Nanobody mutations against a DUF6878 domain-containing protein

The nanobody covers a surface of the DUF6878 domain-containing protein made of two helices and the loops and short strands beside them, where aromatic side chains lie among charged ones. All structures and binding effects described here are computed, and none has been measured.

Target sequence: MTNPQIDYAAMAAQWRAERETTLKATRTELLAQLRALGINEVTAEYEGYGDSGNVEDVTVQPAEVKLSEALATEVGDFAWSLAYHHHPGFENNEGGYGTMTWDIAADSITLDHADRYVECSHSYDEGL

Starting nanobody: EVQLLESGGGLVQPGGSLRLSCAASGFRLYRSPMSWVRQAPGKGPEWVSGIDIGGGSTYYADSVKGRFTISRDNSKNTLYLQMNSLRAEDTAVYYCAKHMYDVFGVDSVSYRGQGTLVTVSS

Predicted starting complex, target first:
């Protein structure tokens, strides 16, 4: 029996709205930092599987620009949070993966995301 | 594999304080919404507090607002619950919980630990 004093649907909506607000603020802050470094594109690759996940690679263009460890971590965390926002729980079970591509000059983000699933192949054999 | 290990429970007088810890392994704690859930003797589970992914927002059940603080230390992969101004009705087994997706409450919990007992008694 649910607790009538707790509206979990309203709490989830509030949590999602606050995440969106935080994502927008983080995007603005990171954009300024990345532009100051002369970066024109960021690519972050992420993968979730078995109820866990990570951001494997954060790369930039031009490639000779070096991100500090802290900034690379912040960009990776942003990519994970953005993917989670669009695909909550994507890391569970068979999981999912994707690539965030951020055109820094245009301030345009694309998220190319794939969810994994299981299919069954049926066959029938006789004549032993 | 995901493992959660709660500790820090004990016997405390009303008005006292305790800090609960939850050591996580098999995943990075800040990659998932996390919460504390408690279960008092003879009662159903009750969601207490939650923290969103990343540097995410914190949330509290009305019964603990202003008294409890959820936090995490990403370098130690550990979730905390600071409990102040404890009351007899806070007596329960406290569980650290990993949520399946961004819906709070006991129904969205995918993993929890063994729990740690908090007893508030004079």
């Amino acid at each position: 029996m649910t607790n009538p004093q707790i509206d979990y649907a309203a709490m989830a909506a509030q949590w999602r709205a606050e995440r969106e607000t935080t994502l927008k603020a983080t995007r603005t802050e990171l954009l300024a930092q990345l532009r100051a470094l002369g970066i024109n594109e960021v690519t972050a690759e992420y993968e979730g599987y078995g109820d866990s996940g990570n951001v494997e690679d954060v790369t930039v263009q031009p490639a000779e620009v070096k991100l500090s460890e802290a900034l690379a971590t912040e960009v990776g965390d942003f990519a994970w949070s953005l993917a989670y926002h669009h695909h909550p729980g994507f890391e569970n079970n068979e999981g999912g993966y994707g690539t965030m591509t951020w055109d820094i000059a245009a301030d345009s983000i694309t998220l190319d995301h794939a969810d994994r699933y299981v299919e069954c192949s049926h066959s029938y054999d006789e004549g032993l | 594999e995901v493992q959660l290990l709660e500790s820090g429970g004990g016997l405390v007088q009303p008005g006292g304080s305790l800090r609960l810890s939850c050591a996580a392994s098999g995943f990075r704690l800040y990659r998932s919404p996390m919460s504390w859930v408690r279960q008092a003797p003879g009662k159903g589970p009750e969601w207490v507090s939650g923290i969103d992914i990343g540097g995410g927002s914190t949330y509290y059940a009305d019964s603990v607002k202003g008294r409890f603080t959820i936090s995490r230390d990403n370098s130690k992969n550990t979730l905390y619950l600071q409990m102040n101004s404890l009351r007899a009705e806070d007596t329960a087994v406290y569980y650290c919980a990993k949520h399946m997706y961004d819906v709070f409450g006991v129904d969205s919990v995918s993993y929890r630990g063994q729990g740690t007992l908090v007893t508030v008694s004079s």

Residues are numbered sequentially along each chain, without an antibody scheme. Every mutation is in the binder, and the starting nanobody is the first running best.

1. What does I to K at position 53, in CDR2, do? The modelled interaction gets far weaker. Isoleucine rests against the target's R19, S81 and Y84, whereas the mutant cannot be placed reliably. Lysine probably spoils the nonpolar packing while bringing a positive charge close to an arginine.

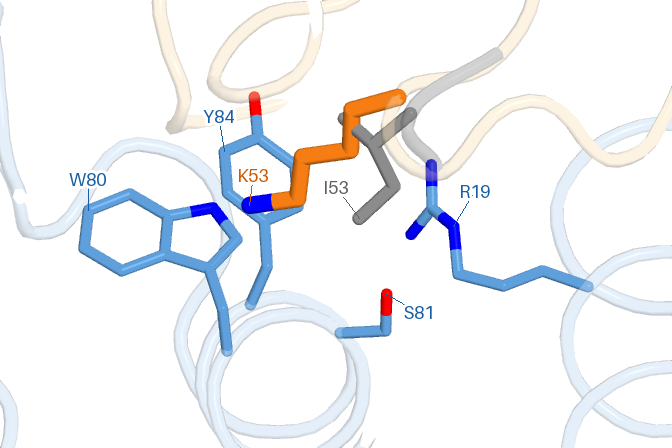
I to K at position 53, overlaid on the earlier pose, with the old side chain gray, the new one orange and target R19, W80, S81 and Y84 blue. These views use one predicted model apiece and draw its polar contacts as dashes; the text counts only contacts that most of the models share.

2. How do D to G at position 52 and Y to D at position 101 fare together? They are predicted to be damaging. Binder D52 in CDR2 hydrogen-bonds to target W15 and forms a salt bridge with R19, while binder Y101 in CDR3 only grazes the target. The mutant has no dependable binding arrangement. Losing the aspartate's bonds is a plausible cause, but neither mutation is tested alone.

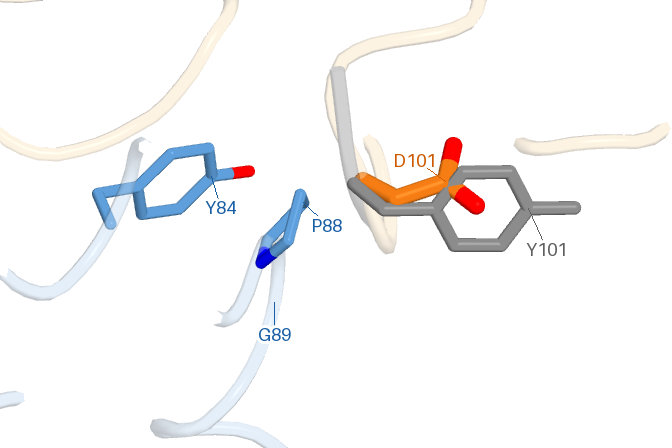
Y to D at position 101, with target Y84, P88 and G89.

3. What follows from S to N at position 57, in CDR2? The modelled interaction gets stronger, and this mutant becomes the running best. Serine scarcely reaches target W15 and E18. The longer asparagine hydrogen-bonds to target T22 and the backbone of E18, which likely explains the gain.

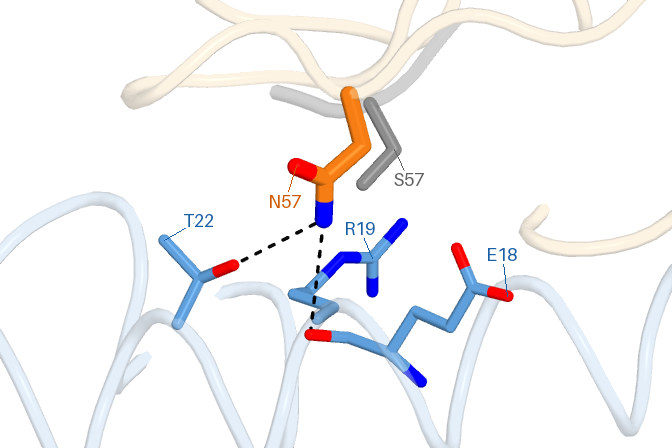
S to N at position 57, with target E18, R19 and T22.

4. How does R to L at position 31, in CDR1, compare? It is predicted to be damaging. Leucine keeps the packing and backbone hydrogen bond with target W80, but loses arginine's hydrogen bond to target N54 and salt bridge with D77. Nonpolar bulk alone seems insufficient here.

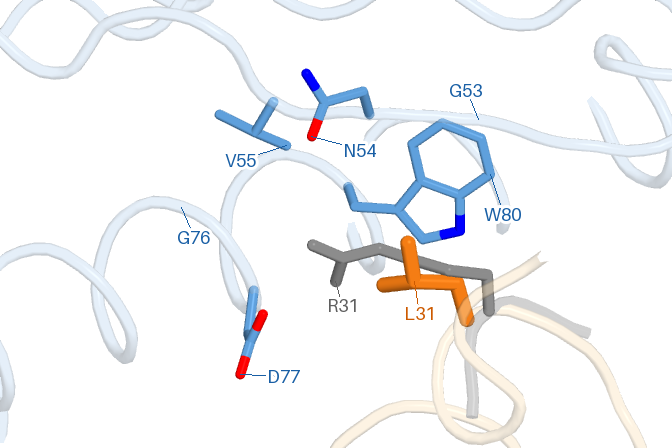
R to L at position 31, with target N54, D77 and W80.

5. What is the effect of Y to E at position 101, in CDR3? It is predicted to be tolerated, and the running best keeps its tyrosine. Both side chains merely brush target Y84 and P88, so there is apparently little to gain or lose.

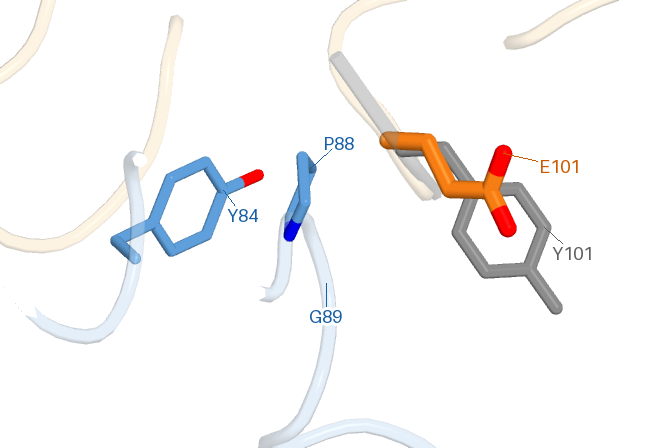
Y to E at position 101, beside target Y84, P88 and G89.

6. What happens with I to W at position 53? A far weaker modelled interaction results. Isoleucine's fit against target R19, S81 and Y84 gives way to an uncertain placement of the nanobody. Tryptophan is also hydrophobic, but its double ring may be too bulky for this site.

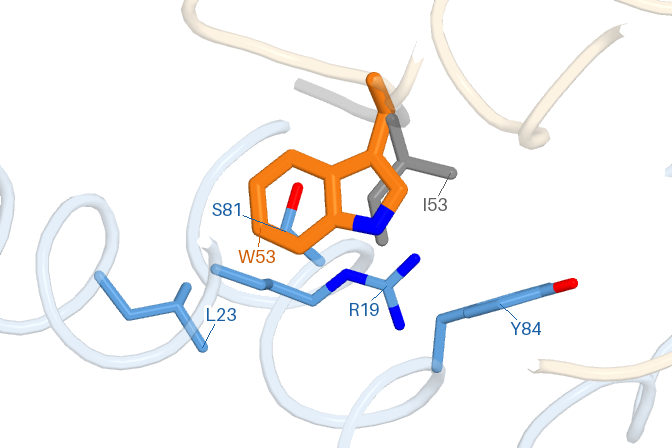
I to W at position 53, with target R19, L23, S81 and Y84.

7. What comes of pairing P to W at position 33, in CDR1, with Y to K at position 59, in CDR2? The pair is predicted to be severely damaging. Position 33 exchanges contact with target Y84 for W15. Position 59 still touches target W15, but trades packing and a hydrogen bond with E18 for a salt bridge. These contacts do not explain so large a loss, and neither mutation can be singled out.

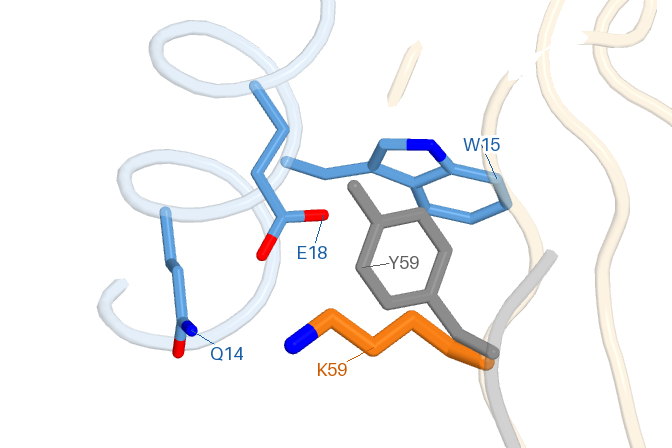
Y to K at position 59, with target Q14, W15 and E18.

8. How does N to Y at position 57 turn out? The modelled interaction gets weaker. Tyrosine lies against target E18 and T22 and still hydrogen-bonds to T22, but the bond to the E18 backbone goes. Binder D102 also loses its salt bridges with target R16 and R19, which may add to the cost.

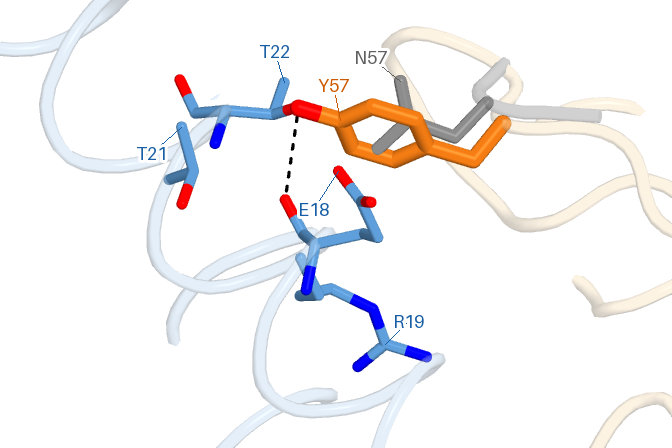
N to Y at position 57, with target E18, R19, T21 and T22.

9. Where does I to Y at position 53 leave the design? The modelled interaction is about unchanged, so isoleucine stays. Tyrosine preserves the packing against target R19, S81 and Y84 and adds hydrogen bonds to R19 and the backbone of H85. A single ring apparently fits, though the extra bonds bring no clear benefit.

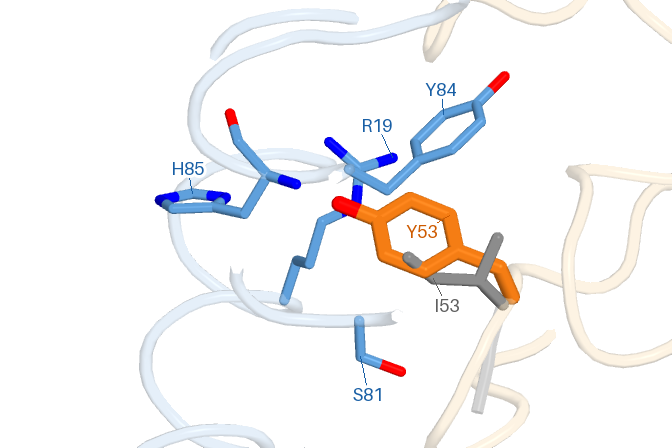
I to Y at position 53, with target R19, S81, Y84 and H85.

10. What does N to I at position 57 do? This mutation is predicted to be damaging. Isoleucine touches target E18, but its hydrocarbon side chain can make neither of asparagine's hydrogen bonds, and the packing seems a poor substitute.

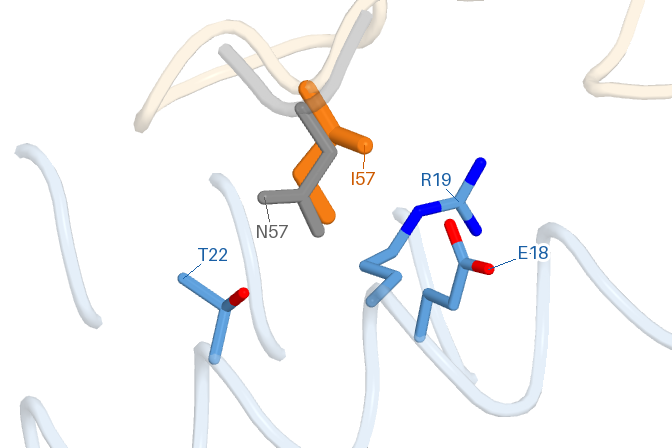
N to I at position 57, with target E18, R19 and T22.

11. How does I to T at position 53 fare? It weakens the modelled interaction. Threonine keeps contact with target Y84 but loses R19 and S81. Being smaller and more polar, it probably leaves the site underfilled.

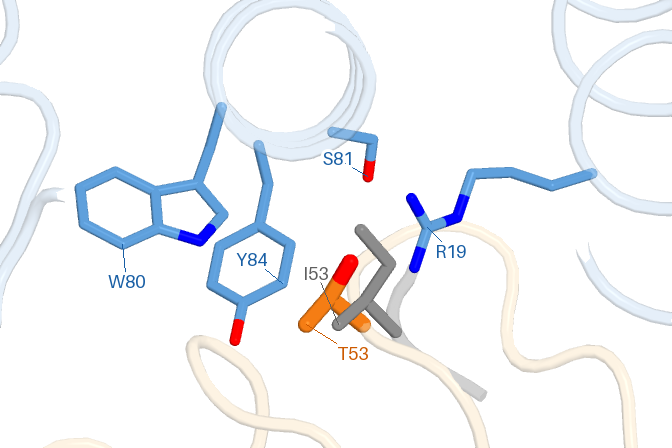
I to T at position 53, with target R19, W80, S81 and Y84.

12. What about N to H at position 57? Histidine is predicted to be damaging. Like asparagine, it hydrogen-bonds to target T22 and the E18 backbone, and it also leans on E18, so the local contacts do not explain the result. Elsewhere, binder R28 loses contact with target N54, but that also happens in tolerated mutants.

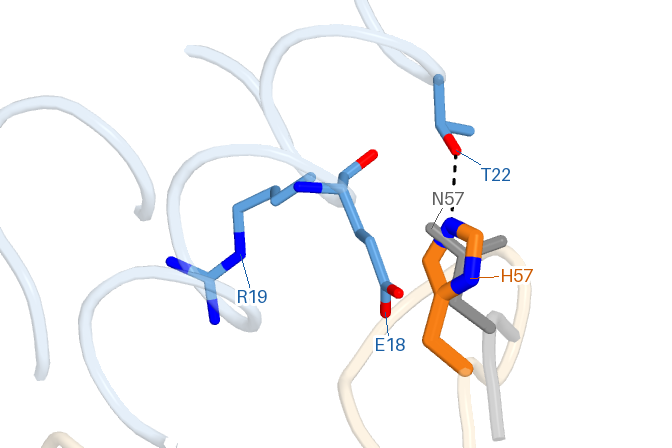
N to H at position 57, with target E18, R19 and T22.

13. What follows from S to G at position 108, in CDR3? It is predicted to be advantageous and joins the running best. Neither residue makes lasting contact with the target, but binder F104 now settles against target M11. Glycine's backbone freedom may help the loop sit better.

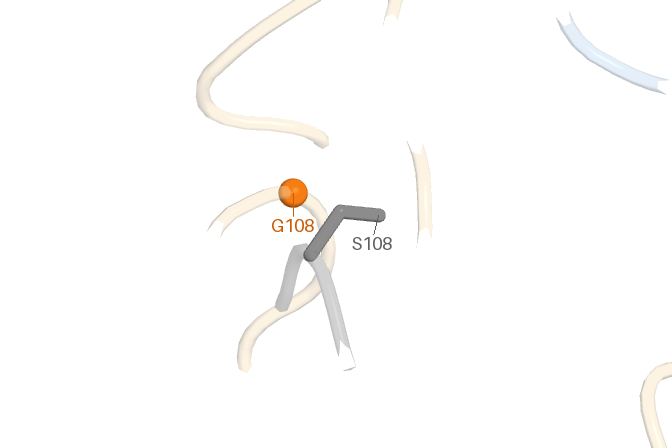
S to G at position 108, with no target residue near enough to show.

14. How does D to E at position 107, in CDR3, compare? The modelled interaction gets stronger, and the mutation is carried forward. Aspartate has no stable contact, whereas glutamate, one carbon longer, reaches target A9. Binder V37 also meets target I6, and binder H99 meets target Y8 and W15. This packing appears to outweigh losses that include the salt bridge between binder D102 and target R19.

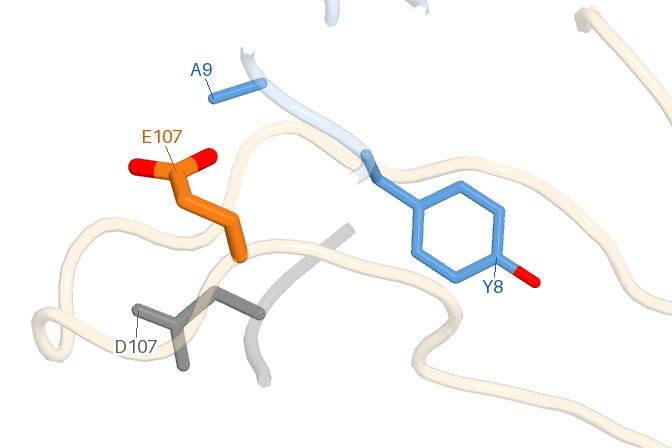
D to E at position 107, with target Y8 and A9.

15. What is the effect of G to F at position 50, in CDR2? It is predicted to be damaging. Phenylalanine presses on target W15, which glycine hardly reaches, but the nanobody shifts. Some polar contacts return, while binder P33, V37 and H99 lose their packing against target W15, I6 and Y8, respectively. The ring probably takes up room needed for a close fit.

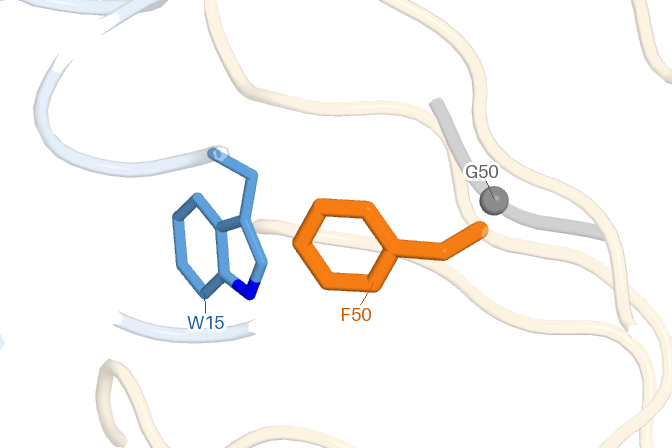
G to F at position 50, with target W15.

16. What happens when G to N at position 54, in CDR2, accompanies Y to K at position 111, in CDR3? The modelled interaction gets stronger, making this mutant the running best. Glycine only skims target S81, whereas asparagine rests on target D77 and hydrogen-bonds to its backbone. Lysine replaces tyrosine's hydrogen bond and packing at target D51 with a salt bridge. Either mutation or both may supply the gain, which comes even though binder N57 loses its bond to target T22.

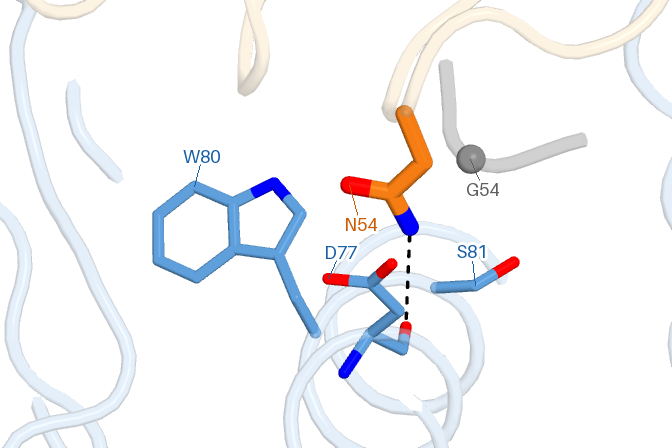
G to N at position 54, with target D77, W80 and S81.

The overall best design combines S to N at position 57, S to G at position 108, D to E at position 107, G to N at position 54 and Y to K at position 111. Its modelled interaction is far stronger than the starting nanobody's, and its interface is predicted with confidence.

Final nanobody: EVQLLESGGGLVQPGGSLRLSCAASGFRLYRSPMSWVRQAPGKGPEWVSGIDINGGNTYYADSVKGRFTISRDNSKNTLYLQMNSLRAEDTAVYYCAKHMYDVFGVEGVSKRGQGTLVTVSS

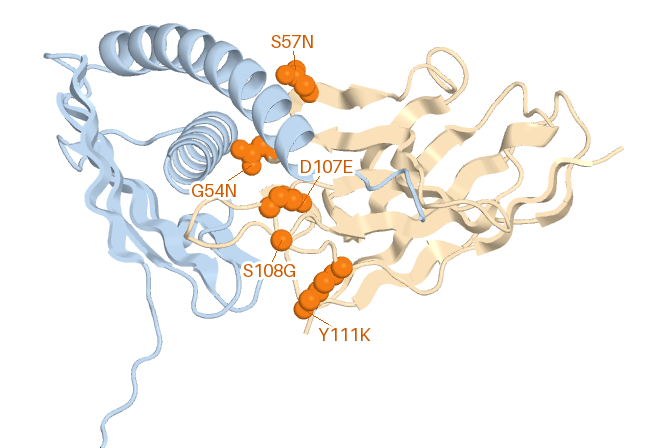
The final complex, with the target pale blue, the binder pale orange and side chains that differ from the start as orange spheres.

The predictions favor a binder that covers the target's aromatic residues and complements its charges. Binder P33, Y59 and H99 gather around target W15, while E107 lies against target Y8 and A9, with a flexible glycine next to it at 108. Positive side chains at binder positions 31, 98 and 111 pair with target D77, E91 and D51, respectively, and binder D52 pairs with target R19. Position 53 suits isoleucine or tyrosine, both able to span target R19, S81 and Y84. At 57, asparagine's compact amide does best of the residues tried. Asparagine at 54 and lysine at 111 are supported only as a pair.

The predictions argue against lysine, tryptophan or threonine at 53, serine, isoleucine, histidine or tyrosine at 57, leucine at 31 and phenylalanine at 50. They also disfavor glycine at 52 combined with aspartate at 101, and tryptophan at 33 combined with lysine at 59. On this surface, a side chain's fit appears to matter as much as the bonds it can form.